# A helical minibinder against a TonB C-terminal domain

## The starting design and how it sat

The starting design was an 81-residue minibinder that laid two helices and their connecting loop against a TonB C-terminal domain-containing protein from Sphingomonas kyeonggiensis.

Target sequence: MRWLLPIALLAAPAASVAAVPHRYAVILAVTVDAEGRLVEVKLSKVIDAESGSTDAVDVPVPPQWMDAARAWLAKRDQPHEAKTYFTYAFYDPARPSEVLTGKQ

Starting binder: QKKSKKEEEEEIRELAEEFQMFGNAIIEARENGGEFEEPVERIFRLFFKDLTKLPKKTKGNPKIAKTYKELKKFYKDIMNN

Folding the sequences together gives this model.
Amino acid sequence: MRWLLPIALLAAPAASVAAVPHRYAVILAVTVDAEGRLVEVKLSKVIDAESGSTDAVDVPVPPQWMDAARAWLAKRDQPHEAKTYFTYAFYDPARPSEVLTGKQ
Amino acid sequence: QKKSKKEEEEEIRELAEEFQMFGNAIIEARENGGEFEEPVERIFRLFFKDLTKLPKKTKGNPKIAKTYKELKKFYKDIMNN
């Protein structure tokens, strides 16, 4: 109680032990060319992993998250085949510029 | 209103691709120390739950029946290790 009230004014200490949120999975449609260059990254749908369903949810994904997702994909090895494929990353609305992909 | 056979097959192809993507993500997470493994497994189970409805909904379509058998084996190979 005592530390919660003063530390609520200093949210940073509580954040040091926060679990990485992974509620929303954003499915991305990634288009590459024959040299493995990123041509396009589109949002396909958003899944709420806690909803009990794979139905798309209407959760807005901000442009800064999509920019981070493109940057993340630009650093990854891509197939050397002109195609579109699906991948995913977790999205936390409280951290809208962070693409949560595990140990990347 | 009922979907055409081709519309149904395309919808199922997309669902299968998403499902296989999450299955492969589980394999990758296991190899890399398991971070995010549980939430990915939860999603993979949700996709399989939706896939189990296909035999009833697509009675008489042998392409979908074959696809479902392959996806079921893929699921069992990953989740029953």

Helix 1 crossed the target's strands, with binder Glu18, Met21 and Phe22 over a patch formed by target Ile27, Phe86 and Tyr88. Binder Phe36, in the loop, touched target Phe90 and residues 100 to 102. Helix 2 ran from Phe90 to the target loop spanning Gly52 to Thr54.

All structures and effects described here came from computational prediction, and none was confirmed by experiment. Each step mutated the best binder so far, the current lead, and was compared with it.

## Helix 2, from Phe90 to the target loop

The first step was P39L/V40I, and the predicted grip on the target tightened. Binder Pro39 had touched target His22 and Phe90, whereas leucine reached Arg23, Ala49 and Phe90. Binder Ile40 kept the valine's contact with Phe90, though not with Tyr88. Binder Phe36 gained target Arg23, while binder Arg42 lost a hydrogen bond to the target backbone. Larger aliphatic side chains plausibly covered the Phe90 ring better, but neither mutation could be credited alone. The variant became the current lead.

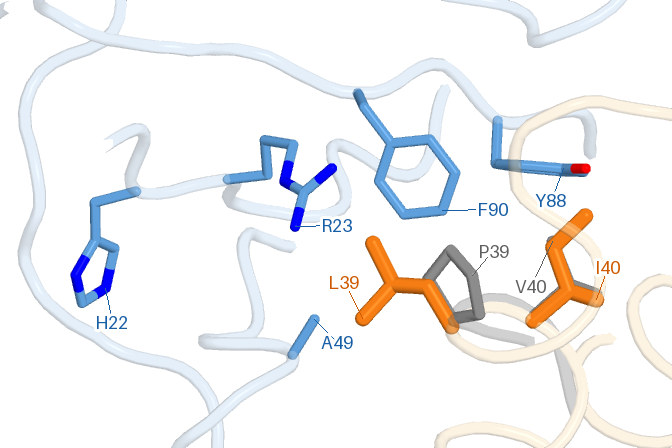
P39L/V40I beside target His22, Arg23, Ala49, Tyr88 and Phe90, with old side chains gray, new ones orange and target residues blue. In every panel, a dashed line is a polar contact in that particular model; a bond that most other predictions lack is treated as absent in the text.

For I43L/F47N, the verdict was likely much worse binding. Binder Ile43 had rested on target Ala49 and Phe90, and binder Phe47 on target Ile47 and Thr54. The variant could not be placed reliably. Exchanging an aromatic ring for a small amide may have removed needed nonpolar surface, although the reshaped side chain at 43 could also have contributed.

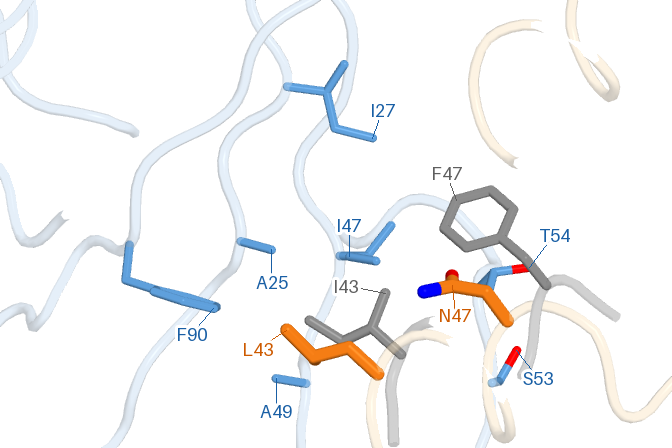
I43L/F47N laid onto the earlier design's pose, near target Ile47, Ala49, Thr54 and Phe90.

E14R/L46I was predicted to bind far more loosely. In helix 1, Arg14 lay against target Phe86 as the glutamate had. In helix 2, Ile46 kept the leucine's contacts with target Gly52 and Ser53 and added Thr54. The contacts did not explain the loss.

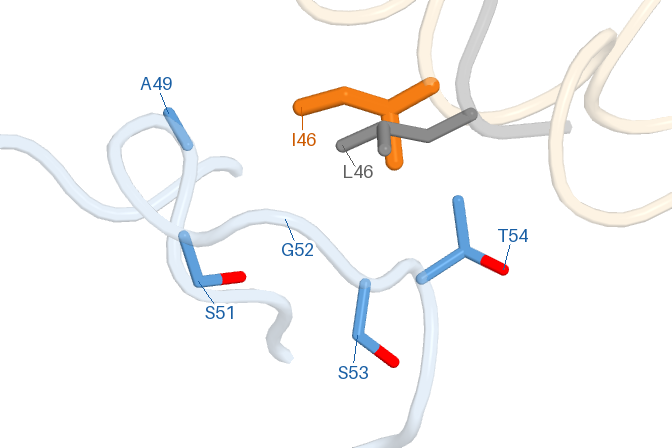
L46I beside target Ala49, Gly52, Ser53 and Thr54.

## The middle of helix 1

With A25R, the binder's modelled hold was much weaker. Binder Ala25 had sat against target Tyr88. Arginine kept that contact and added a hydrogen bond to the tyrosine's backbone, but binder Glu17 lost touch with target Phe86. A long, charged side chain may have been hard to accommodate where a methyl group had fitted.

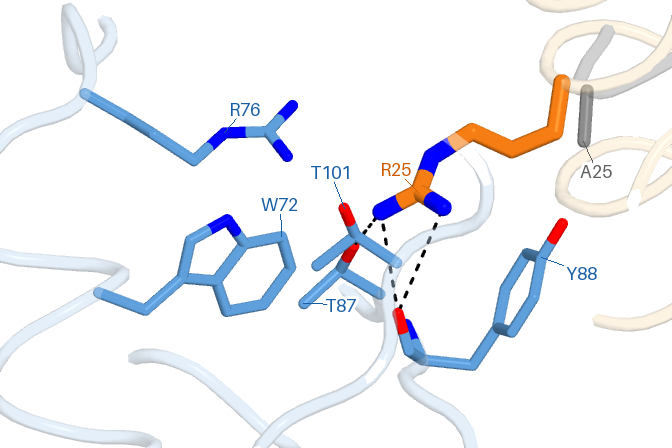
A25R among target Trp72, Arg76, Thr87, Tyr88 and Thr101.

The expected grip loosened sharply with M21Y/E35Y. Binder Met21 had nestled among target Ile27, Phe86, Thr87 and Tyr88, while Glu35, in the binder's loop, only grazed target Gly102. No dependable arrangement of the complex emerged. The more enclosed position, 21, was the likelier cause, but the pair could not settle that.

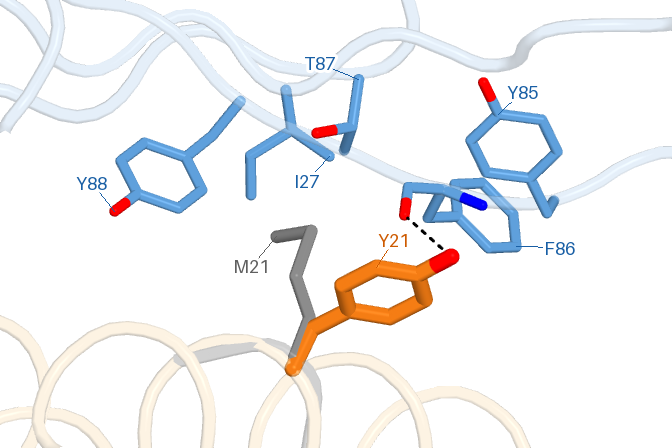
M21Y beside target Ile27, Tyr85, Phe86, Thr87 and Tyr88.

M21F, made alone, also meant likely much worse binding. Again the binder found no convincing position on the target. Phenylalanine is nonpolar like methionine, so the trouble was probably shape: a flexible chain can bend between Ile27 and the target's aromatic residues in a way that a rigid ring cannot.

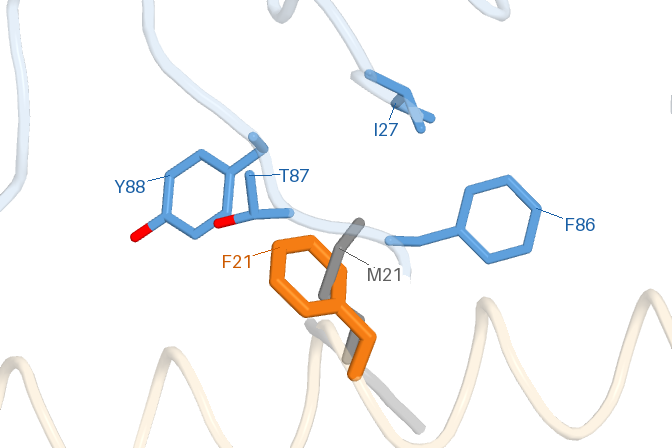
M21F beside target Ile27, Phe86, Thr87 and Tyr88.

## Around the target's Gly52 and Thr54

The K49L variant was predicted to bind about as tightly as the current lead. Neither lysine nor leucine at this helix 2 position made lasting contact with the target, so the added nonpolar surface apparently had nothing to cover. The mutation was not kept.

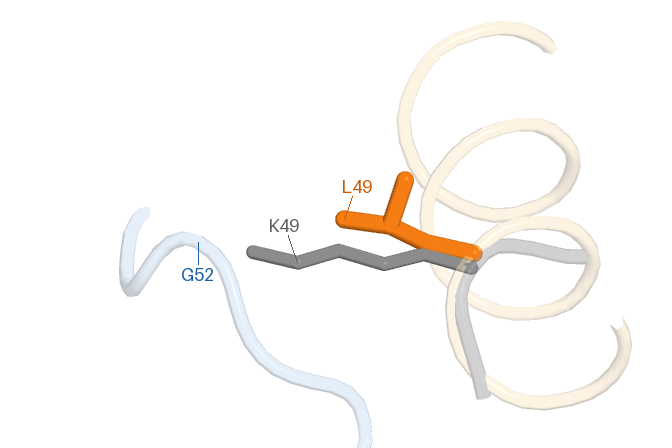
K49L with target Gly52.

In the L46T/F47Q variant, the computed hold was far weaker. Binder residue 46 moved from target Gly52 and Ser53 to Ser53 and Thr54. Binder Gln47 retained Thr54 but lost the phenylalanine's contact with target Ile47. Farther away, binder Glu14 and Glu17 left target Phe86, and binder Phe36 left target Arg23. Making both side chains more polar seemed to disturb the seating of the whole binder.

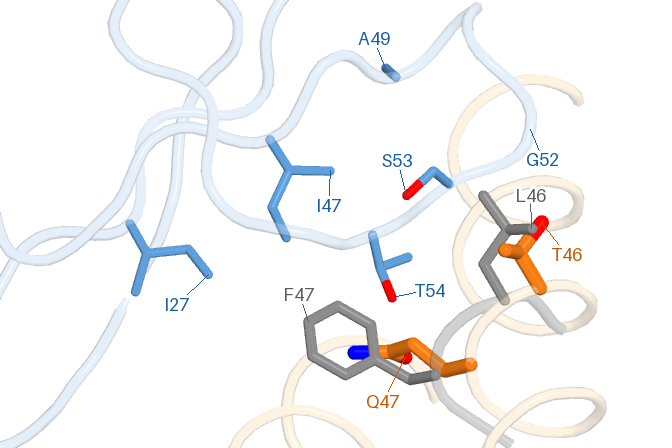
L46T/F47Q near target Ile47, Ala49, Gly52, Ser53 and Thr54.

M21A/L46H greatly loosened the predicted grip. It cut back the methionine that lay on the target's strands and put a polar ring in place of the leucine beside target Gly52 and Ser53. The model gave no trustworthy complex, and either change could have been responsible.

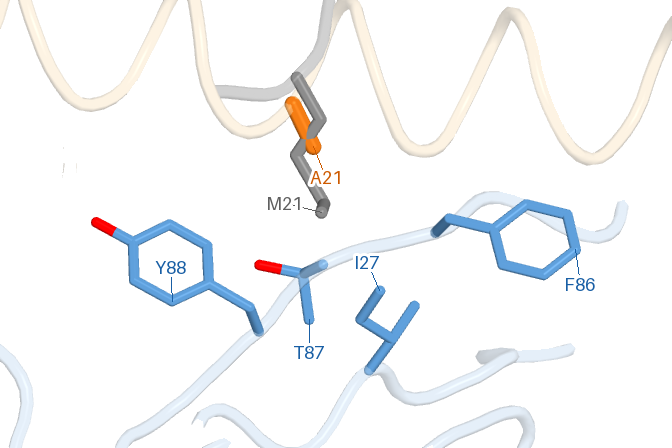
M21A beside target Ile27, Phe86, Thr87 and Tyr88.

The outcome for D50T was likely better binding. Binder Asp50 had formed a hydrogen bond with target Thr54, and threonine preserved it. Nearby, binder Leu46 traded target Ser53 for Ala49, which binder Ile43 no longer touched. A neutral hydroxyl may have supplied the bond at a lower cost in shed water than a carboxylate. The current lead now carried P39L/V40I/D50T.

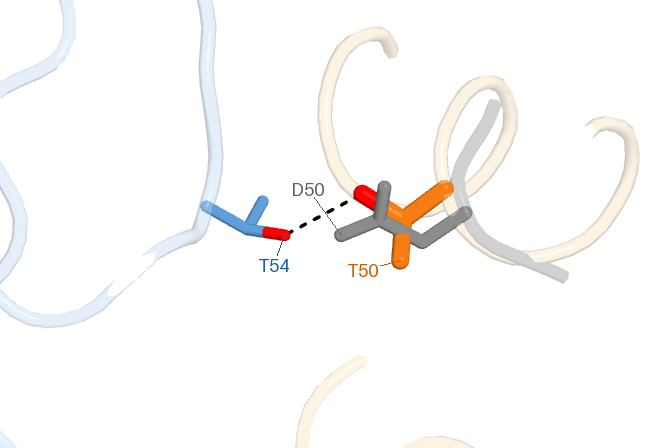
D50T with target Thr54.

## Helix 1 against the target's strands

E18R/L39K was expected to bind much more loosely. Binder Glu18 had formed a salt bridge with target Lys45 and leaned on Ile27 and Phe86. Arginine lost Phe86 and set a positive charge close to that lysine. Binder Lys39 gave up the leucine's contact with target Arg23, kept Phe90 and paired with target Glu50, and the binder shifted. Repulsion at Lys45 was a plausible cause, and the new salt bridge did not rescue the variant.

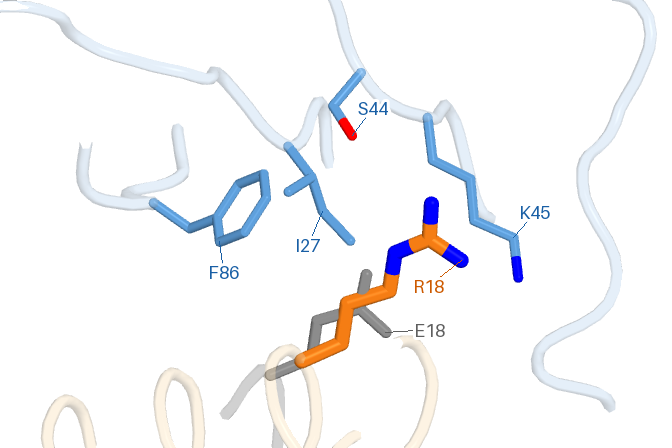
E18R beside target Ile27, Ser44, Lys45 and Phe86.

With M21A/L46N, the modelled hold was far weaker. Binder Ala21 reached only target Phe86. Binder Asn46 hydrogen-bonded to the backbone of target Gly52 but lost Ala49. Contacts appeared elsewhere, including a salt bridge from binder Glu28 to target Arg76, yet they apparently could not replace the lost nonpolar packing.

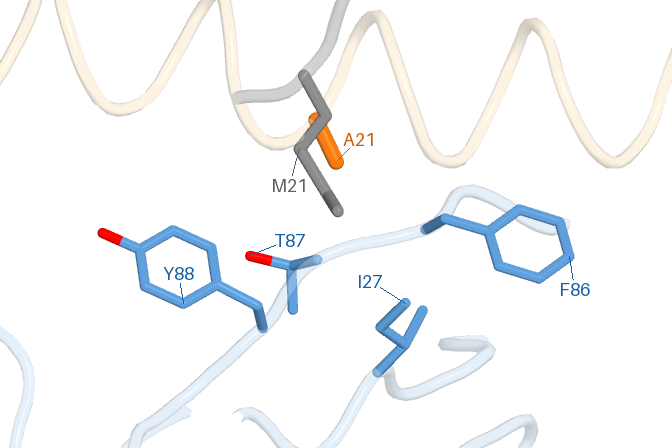
M21A, from the M21A/L46N variant, with target Ile27, Phe86, Thr87 and Tyr88.

M21A alone also loosened the predicted grip severely. Alanine lost the methionine's contacts with target Ile27, Thr87 and Tyr88 and only brushed Phe86. This mutation was therefore damaging enough to account for both earlier pairs containing it. Together with M21F, it suggested that the site needed both reach and flexibility.

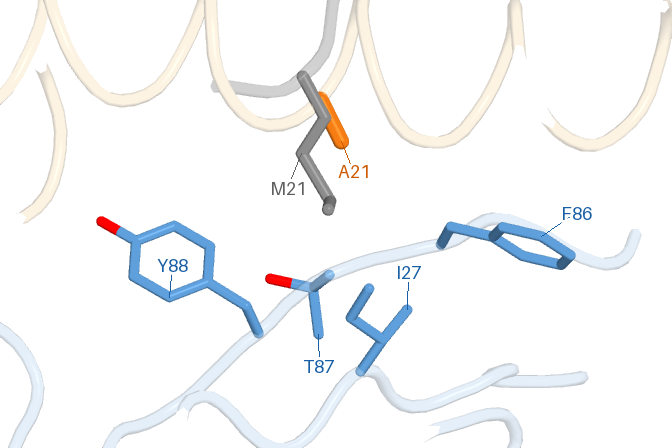
The single mutation M21A with target Ile27, Phe86, Thr87 and Tyr88.

For E17V/F22M, the prediction was much worse binding. The binder adopted a different orientation, with Val17 on target Phe90 where the glutamate had touched Phe86. Binder Met22 kept target Tyr88 but lost the phenylalanine's contact with Ile27. The ring may have helped fix the register of helix 1, although valine, a poor helix former, could also have mattered.

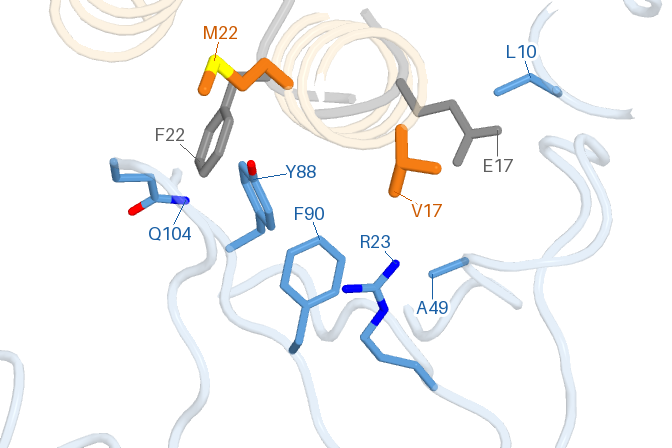
E17V/F22M with the old binder laid onto the new pose, near target Arg23, Ala49, Tyr88 and Phe90.

## The surface around the target's Phe90 and Ala49

I40F/R42Y was predicted to bind far more loosely. In the current lead, binder Ile40 touched target Tyr88 and Phe90, and binder Arg42 formed a salt bridge with target Glu50. The variant had no well-defined placement. Crowding at 40 and loss of the charge pair at 42 were both possible causes.

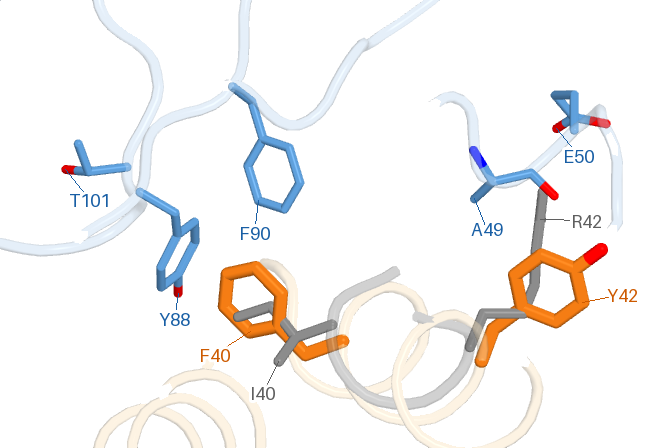
I40F/R42Y laid onto the earlier design's pose, near target Ala49, Glu50, Tyr88 and Phe90.

In the L46N variant, the computed hold was weaker. Asparagine stayed on target Gly52 but lost the leucine's contact with Ala49, which binder Leu39 and Ile43 now touched. Binder Phe36 lost target Arg23. An amide was probably a poorer partner than leucine for this small nonpolar surface.

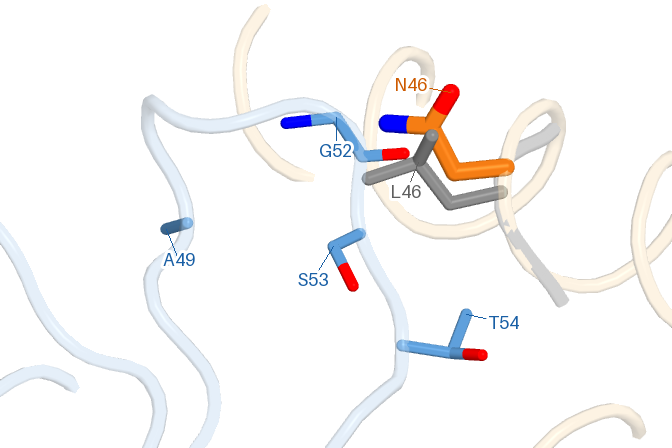
L46N beside target Ala49, Gly52, Ser53 and Thr54.

The expected grip loosened drastically with F22Y/I43M. Binder Phe22 had lain on target Ile27 and Tyr88, and binder Ile43 on target Phe90. Although both mutations looked conservative, the complex could not be modelled with confidence. A buried hydroxyl at 22 or a longer, more mobile chain at 43 might have spoiled the fit.

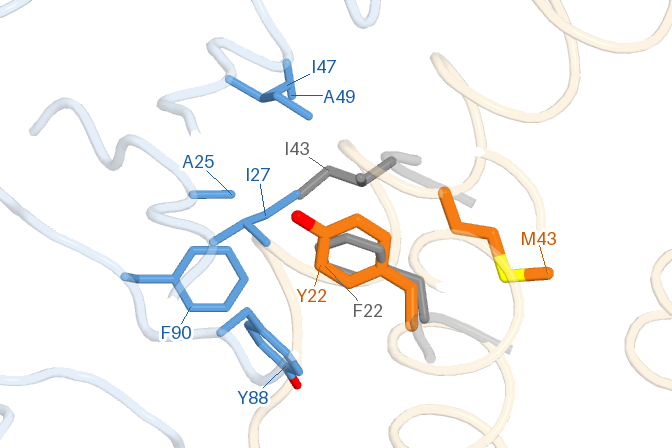
F22Y/I43M laid onto the earlier design's pose, near target Ile27, Ala49, Tyr88 and Phe90.

L46I on its own gave likely worse binding. Isoleucine kept target Gly52 but exchanged Ala49 for Ser53, while binder Ile43 regained Ala49. Since isoleucine and asparagine both fell short, nonpolar character alone seemed insufficient, and leucine's shape probably mattered too. This milder loss hinted that E14R had contributed to the earlier pair's large one, though the lead had changed in between.

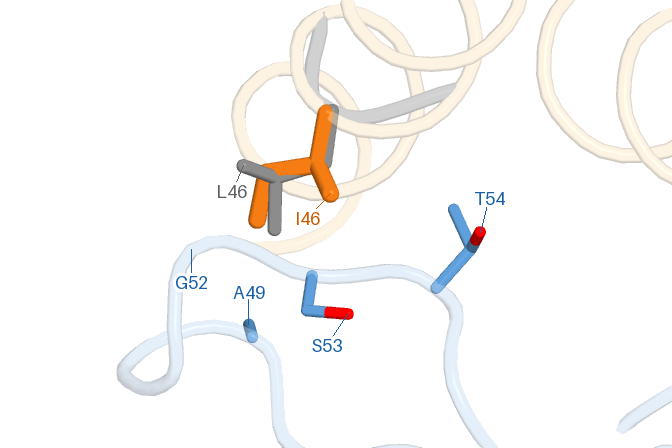
The single mutation L46I beside target Ala49, Gly52, Ser53 and Thr54.

## What this target wanted from a binder

The best design overall carried P39L/V40I/D50T. It had a confidently modelled interface and was predicted to bind better than the start.

Final binder: QKKSKKEEEEEIRELAEEFQMFGNAIIEARENGGEFEELIERIFRLFFKTLTKLPKKTKGNPKIAKTYKELKKFYKDIMNN

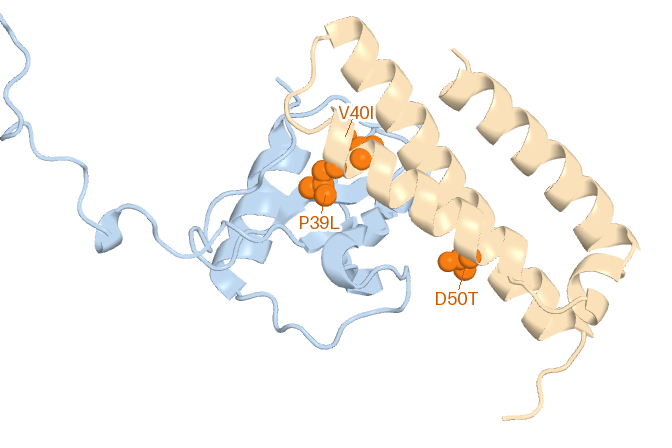
The whole final complex, with the target pale blue, the binder pale orange and the side chains changed from the start as orange spheres.

On helix 1, the predictions favored a long, flexible, nonpolar side chain at 21, with methionine lying among target Ile27, Phe86, Thr87 and Tyr88. They also preferred alanine to arginine at 25. On helix 2, they favored the aliphatic pair Leu39 and Ile40 over target Phe90, leucine at 46 against target Ala49 and Gly52, and neutral threonine at 50 bonding to target Thr54.

Support for keeping binder Phe22, Ile43 and Phe47, and the salt bridges from binder Glu18 to target Lys45 and binder Arg42 to target Glu50, came only from paired mutations. Binder Phe36 made broad contact but was never varied, and leucine at binder position 49 made no appreciable difference.

The predictions argued against rings or truncation at 21, against polar or beta-branched replacements at 46 and, less directly, against a positive charge facing target Lys45. New hydrogen bonds and salt bridges did not rescue variants that disturbed the close nonpolar fit.